The starting design was a 64-residue minibinder modelled against a putative bacterial pterin-4-alpha-carbinolamine dehydratase. Its first strand paired with a target strand, and its second helix lay along a target helix.

Target sequence: MTQLLTKTEIQEQAKVLSGWTVEESKLHITRTFKDFIQAIEFVNKLVEPAESAGHHPDIKISYNKVKITLTTHDAGGLTQADFDVAQTISQIK

Starting design: MFRLSVDVPEKDLEIFISIYRRNYGDFDYYPLENGIFEIEISAKSFIFRRLMRLVLKRLRKRRR

The two are predicted to dock like this:
Amino acid sequence: MTQLLTKTEIQEQAKVLSGWTVEESKLHITRTFKDFIQAIEFVNKLVEPAESAGHHPDIKISYNKVKITLTTHDAGGLTQADFDVAQTISQIK
Amino acid sequence: MFRLSVDVPEKDLEIFISIYRRNYGDFDYYPLENGIFEIEISAKSFIFRRLMRLVLKRLRKRRR
Repeated sequence: MTQLLTKTEIQEQAKVLSGWTVEESKLHITRTFKDFIQAIEFVNKLVEPAESAGHHPDIKISYNKVKITLTTHDAGGLTQADFDVAQTISQIK
Repeated sequence: MFRLSVDVPEKDLEIFISIYRRNYGDFDYYPLENGIFEIEISAKSFIFRRLMRLVLKRLRKRRR
């Protein structure tokens, strides 16, 4: 998956992807949970979708908050793989 | 390869240290302010899943 999305394509896909923001050629979402344990439970659920897609997010946990960042390094920006994984992640929980 | 950064108080850091040193080797953590530490982990999915599950088991055992 190496084809960079255009700015228009990014805007169109971001419209239907609730809660995610686009900054600096990256997709970001922050999820907030009841506590640290639930944040870890959520992060554990990210493993299978990322492996299935062959595409892994960067993850930041701050107590009960999890920030997920997606980008395609090989393409230097956002590709369809980023949005596909983001859509799958949005369905978790 | 998963890249993970975690901000935790010392009691939670000790859980990560105990698990990681015994099982995986490379482990970076740095003090922040107010008794908080930042942990940085890079791991392939098998290792990442195992680490997260072991951490969860320890946290549940402590009831937090």

The binder's R3, S5 and D7 made backbone hydrogen bonds with target I59 and I61. Binder F48, M52, L56 and L59 covered a largely hydrophobic helical face running from target F36 to V47. All structures and binding effects described here were computed, not measured. Each trial was compared with the reference, the best design up to that point.

In the first trial, swapping in F16A+E38L+F48K+R60K gave a much weaker predicted binder. No reliable pose emerged, so new contacts could not be assigned. Binder F16 had rested on target F36, and binder F48 on target V43 and V47. Losing these rings plausibly mattered, although the changes also included the arginine that had paired with target E41.

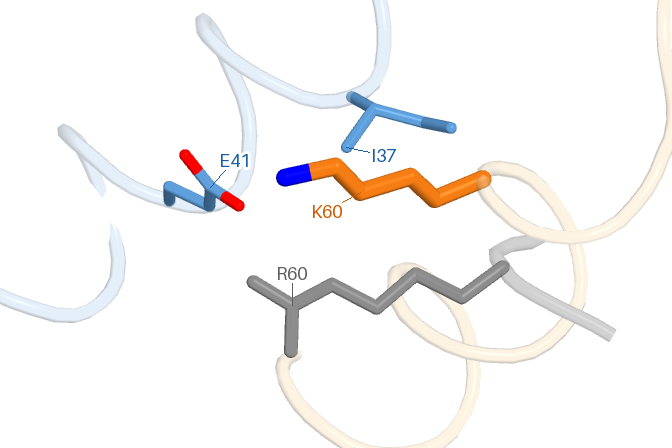
R60K overlaid on the reference pose, with the old side chain in gray, the new one in orange, and target I37 and E41 in blue. The close-ups each come from a single predicted structure, whose polar contacts are dashed; the text counts only contacts that most of the models share.

With M1T, predicted binding suffered. Methionine and threonine alike only grazed target H56, and binder R63 gained packing against target I37, so the contacts did not explain the decline.

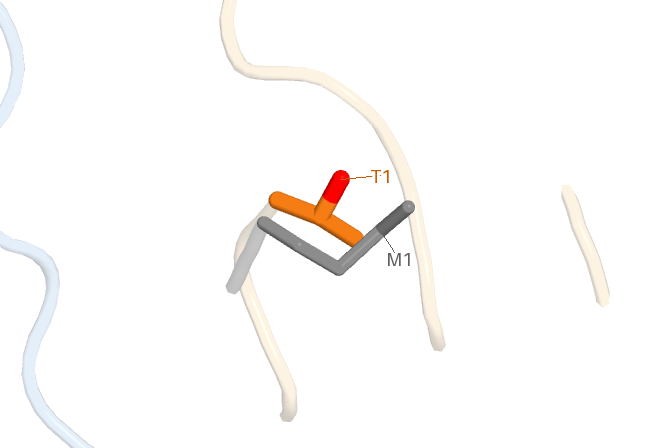
M1T, with no target residue near enough to be drawn.

Relative to the reference, F2W+D7I+V8A+P9K was predicted to favor complex formation, and all four changes were carried forward. Tryptophan kept the phenylalanine's contacts with target V47, A50, H56 and I59, reached target P57 and hydrogen-bonded to target E51, as an indole NH can. Binder I7 gave up the aspartate's salt bridge to target K60 but packed against target Y63 and extended the backbone pairing to it. Binder A8 still met target F36, and binder K9 brushed target Y63. The larger ring and longer pairing may both have helped.

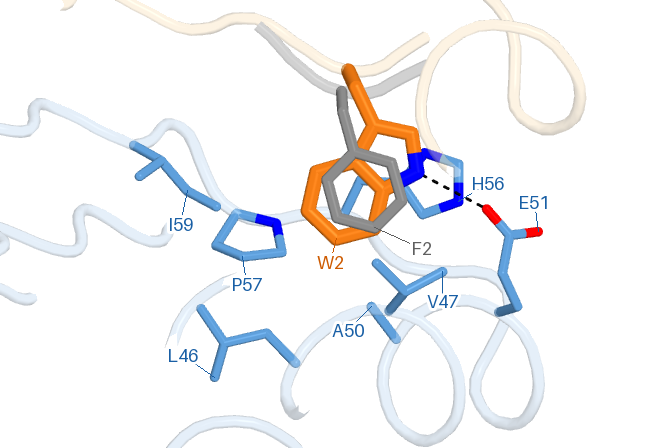
F2W among target L46, V47, A50, E51, H56, P57 and I59.

Under F16W+M52K+L59V, modelled binding was far worse. Binder W16 kept target F36 but lost I40, and the shorter V59 held only target I37, where leucine had also reached F36 and I40. Binder K52 lay against target I40 and E41, without the methionine's contacts to target V43 and N44. Thinner hydrophobic cover of the target helix was a likely cause.

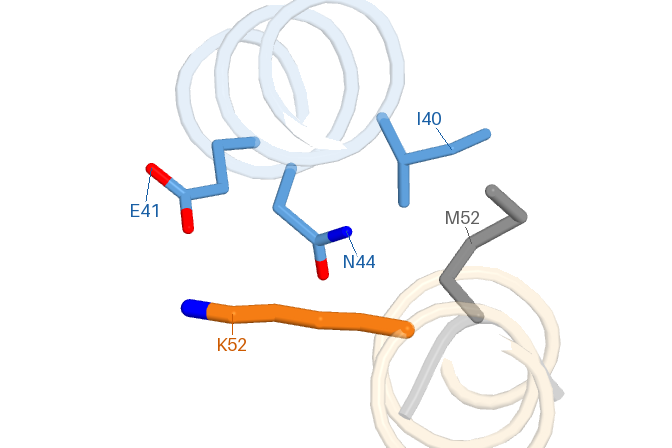
M52K beside target I40, E41 and N44, with the old binder overlaid on the new pose.

Against the target, the L4F+K9R+M52Q+L59K variant was predicted to perform far worse than the reference. The pose shifted, and binder Q52 and K59 made no lasting contact, suggesting that polar side chains suited the surface around target I40 poorly. Binder F4 exchanged target I61 for V43, while binder R9 settled against target Y63.

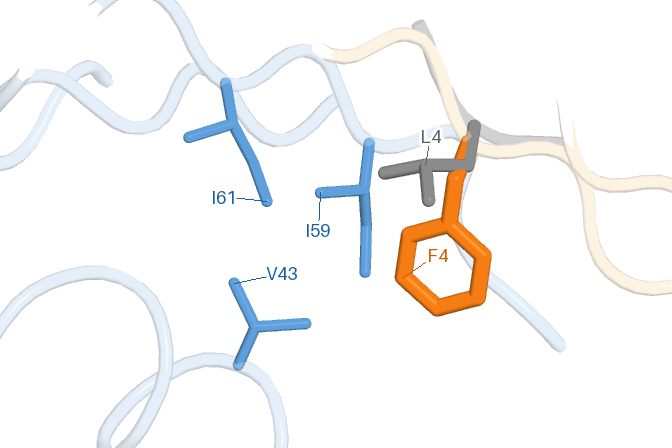
L4F with target V43, I59 and I61.

I36R left the binder about as potent as the reference in the prediction and was not kept. Arginine packed against target Y63, which isoleucine had only skimmed, but the closer contact brought no evident benefit.

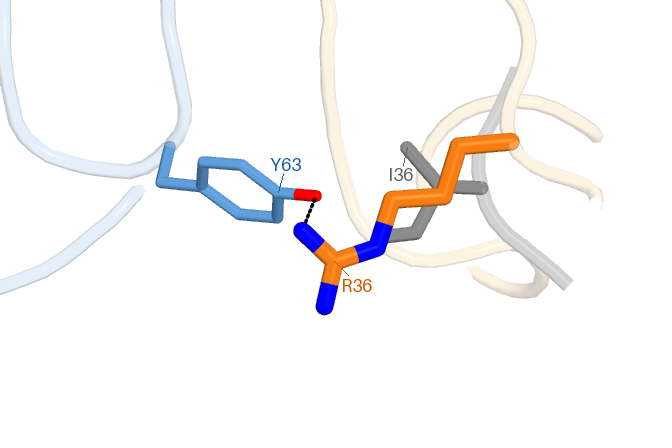
I36R next to target Y63.

Swapping in R3Y+I7W+I36Y+R49F produced a weaker predicted binder. Binder Y3 retained the backbone bond to target I59 but lost the arginine's salt bridge to target D58 and hydrogen bond to target H73. Binder W7 packed against target K60 and S62 instead of Y63, which the binder's Y36 now met, and binder F49 stayed on target V47. The lost polar contacts may have outweighed the new aromatic packing.

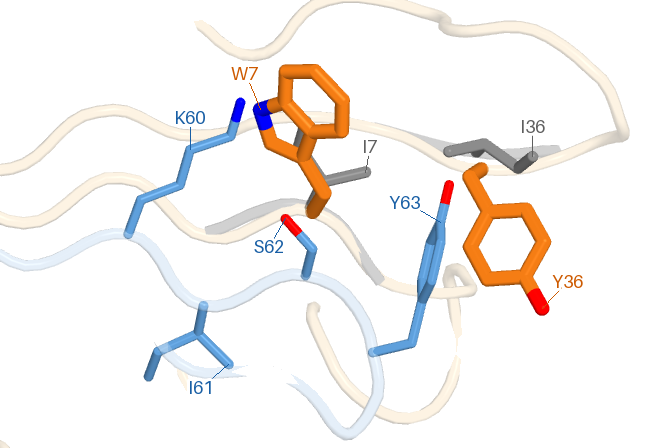
I7W and I36Y along target K60, I61, S62 and Y63.

With S5T+Y20K+R22T, computed binding improved, and this variant became the reference. Like serine, binder T5 paired with target I59 and I61 and lay against target K60. Binder positions 20 and 22 made no persistent target contact before or after. Threonine's preference for strands may have steadied the paired edge, but the contacts did not reveal which change was responsible.

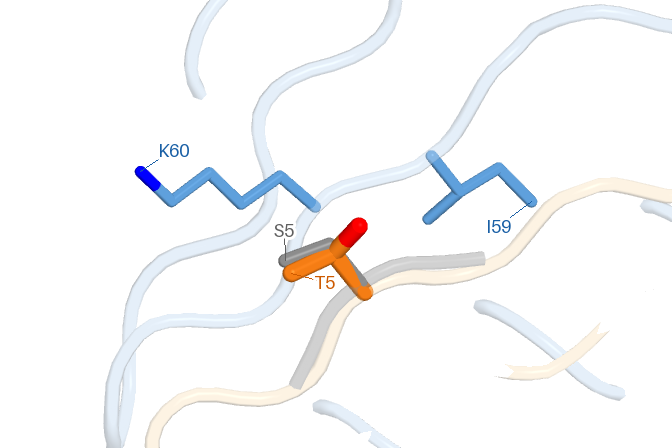
S5T beside target I59 and K60.

Relative to the reference, F37Y seemed to leave predicted complex formation unaffected and was not retained. Neither ring engaged the target consistently, in keeping with a position outside the interface.

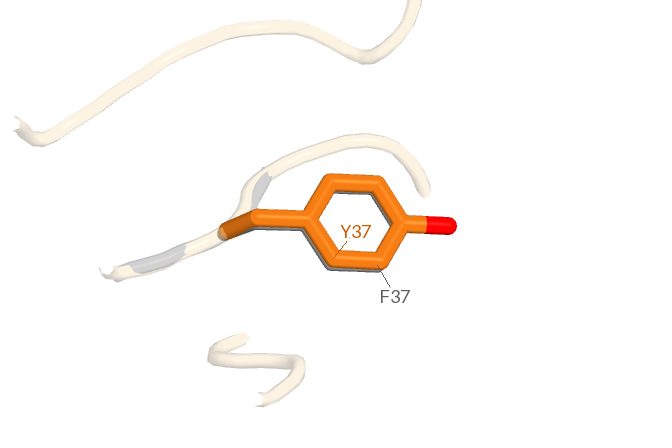
F37Y, with no target residue within drawing distance.

Under K9F+R49Q+R63V, binding was expected to be far worse. Binder F9 rested on target Y63 as lysine had. Binder Q49 kept target V47 but lost the salt bridge to target E48, while binder V63 lost the one to target D35 and scarcely reached target I37. Each change removed a positive charge, but their separate costs could not be resolved.

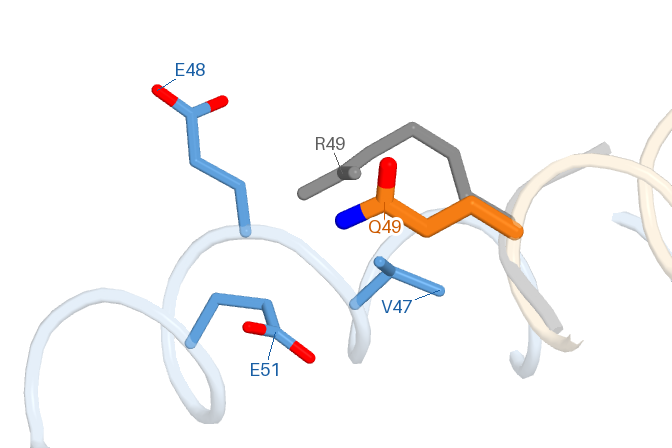
R49Q near target V47, E48 and E51.

The K9Q+M52T+L59E variant performed far worse than the reference in the calculation and could not be placed with confidence. Binder K9 had met target Y63, binder M52 target V43 and N44, and binder L59 target F36, I37 and I40. A shorter side chain at 52 and a carboxylate at 59 were probably ill suited to the hydrophobic face.

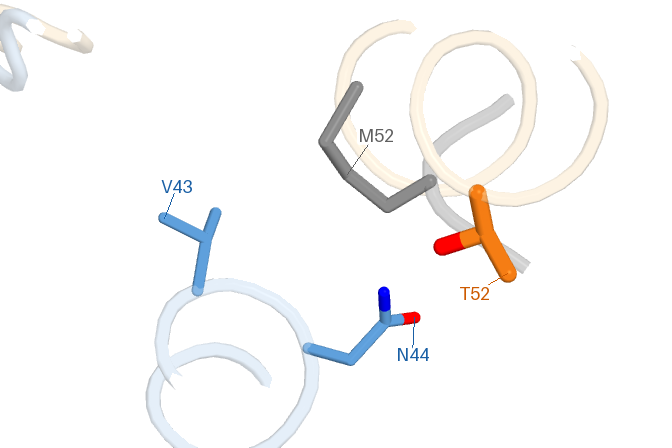
M52T overlaid on the reference pose, with target V43 and N44.

D12Y rendered the binder less potent in the prediction. Tyrosine packed against target F36 just as aspartate had. Elsewhere, binder F48 lost target V43, while binder A8 and M52 gained target F36 and I40, respectively. These mixed shifts offered no clear explanation.

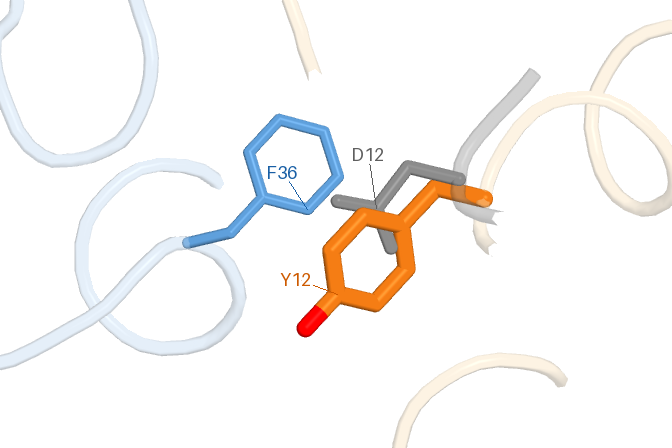
D12Y beside target F36.

Introducing I7M+A8G+F48V+R49K gave a much weaker predicted binder, with no dependable pose. Binder I7 had lain along target K60, S62 and Y63, binder F48 had covered target V43 and V47, and binder R49 had paired with target E48. A flexible glycine may have loosened the strand, and valine may have been too small to replace the ring.

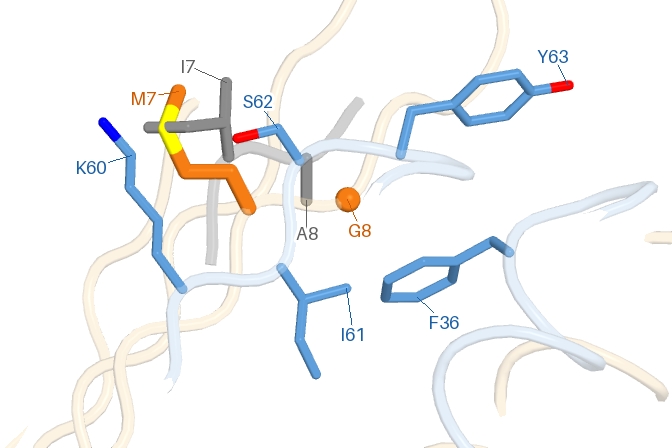
I7M and A8G with target F36, K60, I61, S62 and Y63.

With R63A, predicted binding improved, and the change was carried forward. Alanine gave up the salt bridge to target D35 and most of the packing against target I37, so those contacts were dispensable. The contacts did not account for the gain, although alanine's strong helix propensity may have contributed.

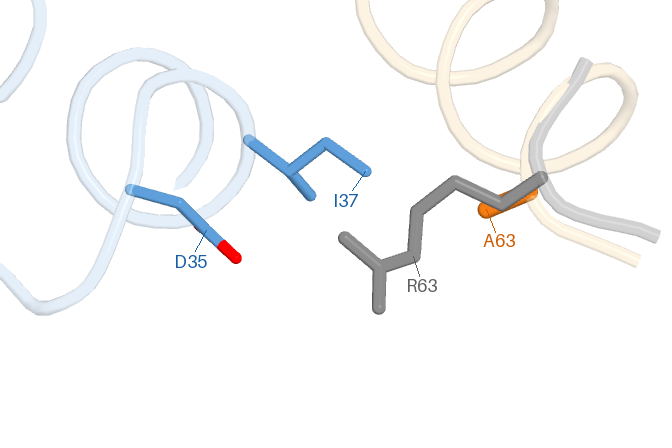
R63A near target D35 and I37.

Relative to the reference, F48I was predicted to disfavor complex formation strongly. Phenylalanine had spanned target V43 and V47, whereas isoleucine only brushed V47. Despite some new packing elsewhere, binder W2 lost its hydrogen bond to target E51, binder I7 its backbone bond to target Y63, and binder R49 its salt bridge to target E48. This single change suggested that position 48 needed the ring's size and shape as well as its hydrophobicity.

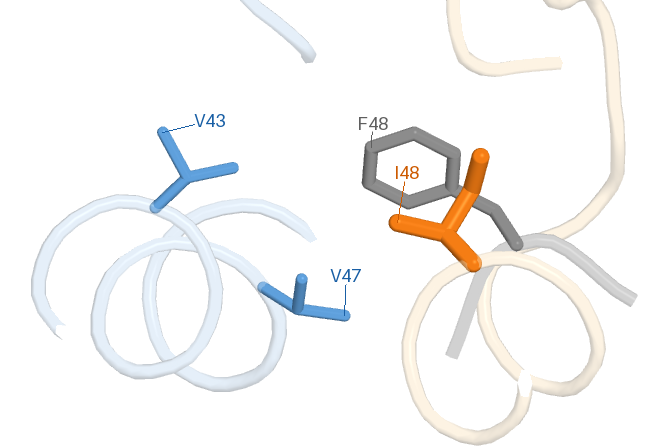
F48I opposite target V43 and V47.

Under I7D+K9F+R49N+R60Y, computed binding was far worse, and no trustworthy pose was obtained. The changes removed the arginines that had paired with target E48 and E41, along with the isoleucine that had packed on the target strand. Poorer charge complementarity with the acidic target helix was one plausible cause.

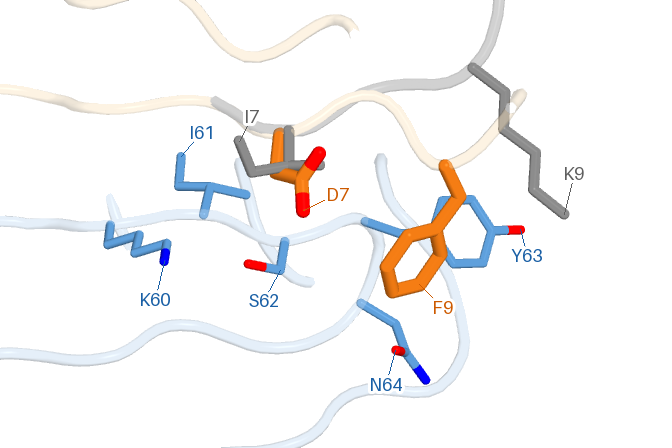
I7D and K9F with target K60, I61, S62, Y63 and N64.

Against the target, the W2S+S45R+F48V variant was predicted to perform far worse than the reference. Its placement was uncertain. Binder W2 and S45 had both hydrogen-bonded to target E51, and the rings of binder W2 and F48 had both met target V47. Much smaller side chains at 2 and 48 probably left this region underpacked.

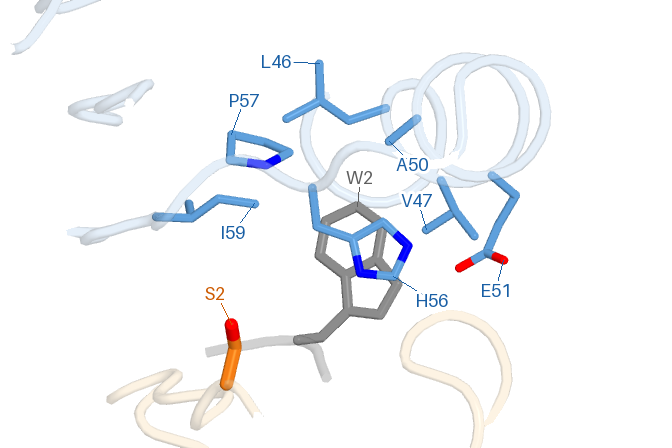
W2S overlaid on the reference pose, among target L46, V47, A50, E51, H56, P57 and I59.

The best design overall carried F2W+S5T+D7I+V8A+P9K+Y20K+R22T+R63A. Its predicted binding was far better than that of the starting design, and its interface was modelled with confidence.

Final design: MWRLTVIAKEKDLEIFISIKRTNYGDFDYYPLENGIFEIEISAKSFIFRRLMRLVLKRLRKRAR

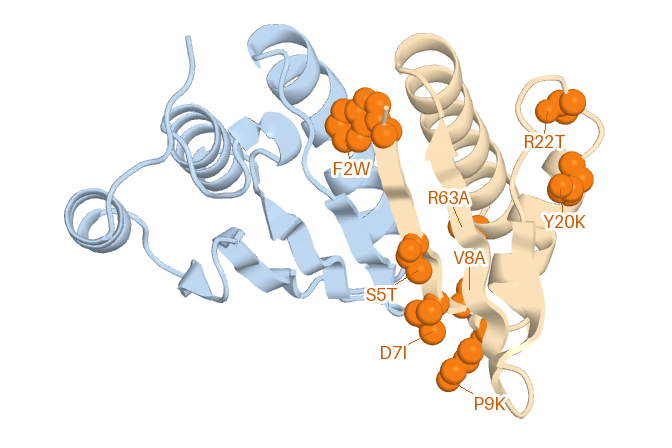
The whole final complex, with the target in pale blue, the binder in pale orange and the side chains that differ from the start as orange spheres.

Taken together, the predictions favored a binder that paired with the target strand from I59 to Y63 and covered the neighboring hydrophobic helix. On the binder strand, they favored a large aromatic able to donate a hydrogen bond at position 2, arginine at 3, and beta-branched residues at 5 and 7. On the second helix, they favored phenylalanine at 48, long nonpolar side chains at 52 and 59, arginines at 49 and 60 facing target E48 and E41, and alanine at 63. Of these preferences, only those at 48 and 63 were isolated by single changes. The predictions argued against threonine at binder position 1, tyrosine at 12, and combinations that removed the rings at 2 or 48, put polar or shorter residues at 52 and 59, or replaced the arginines facing the target's glutamates.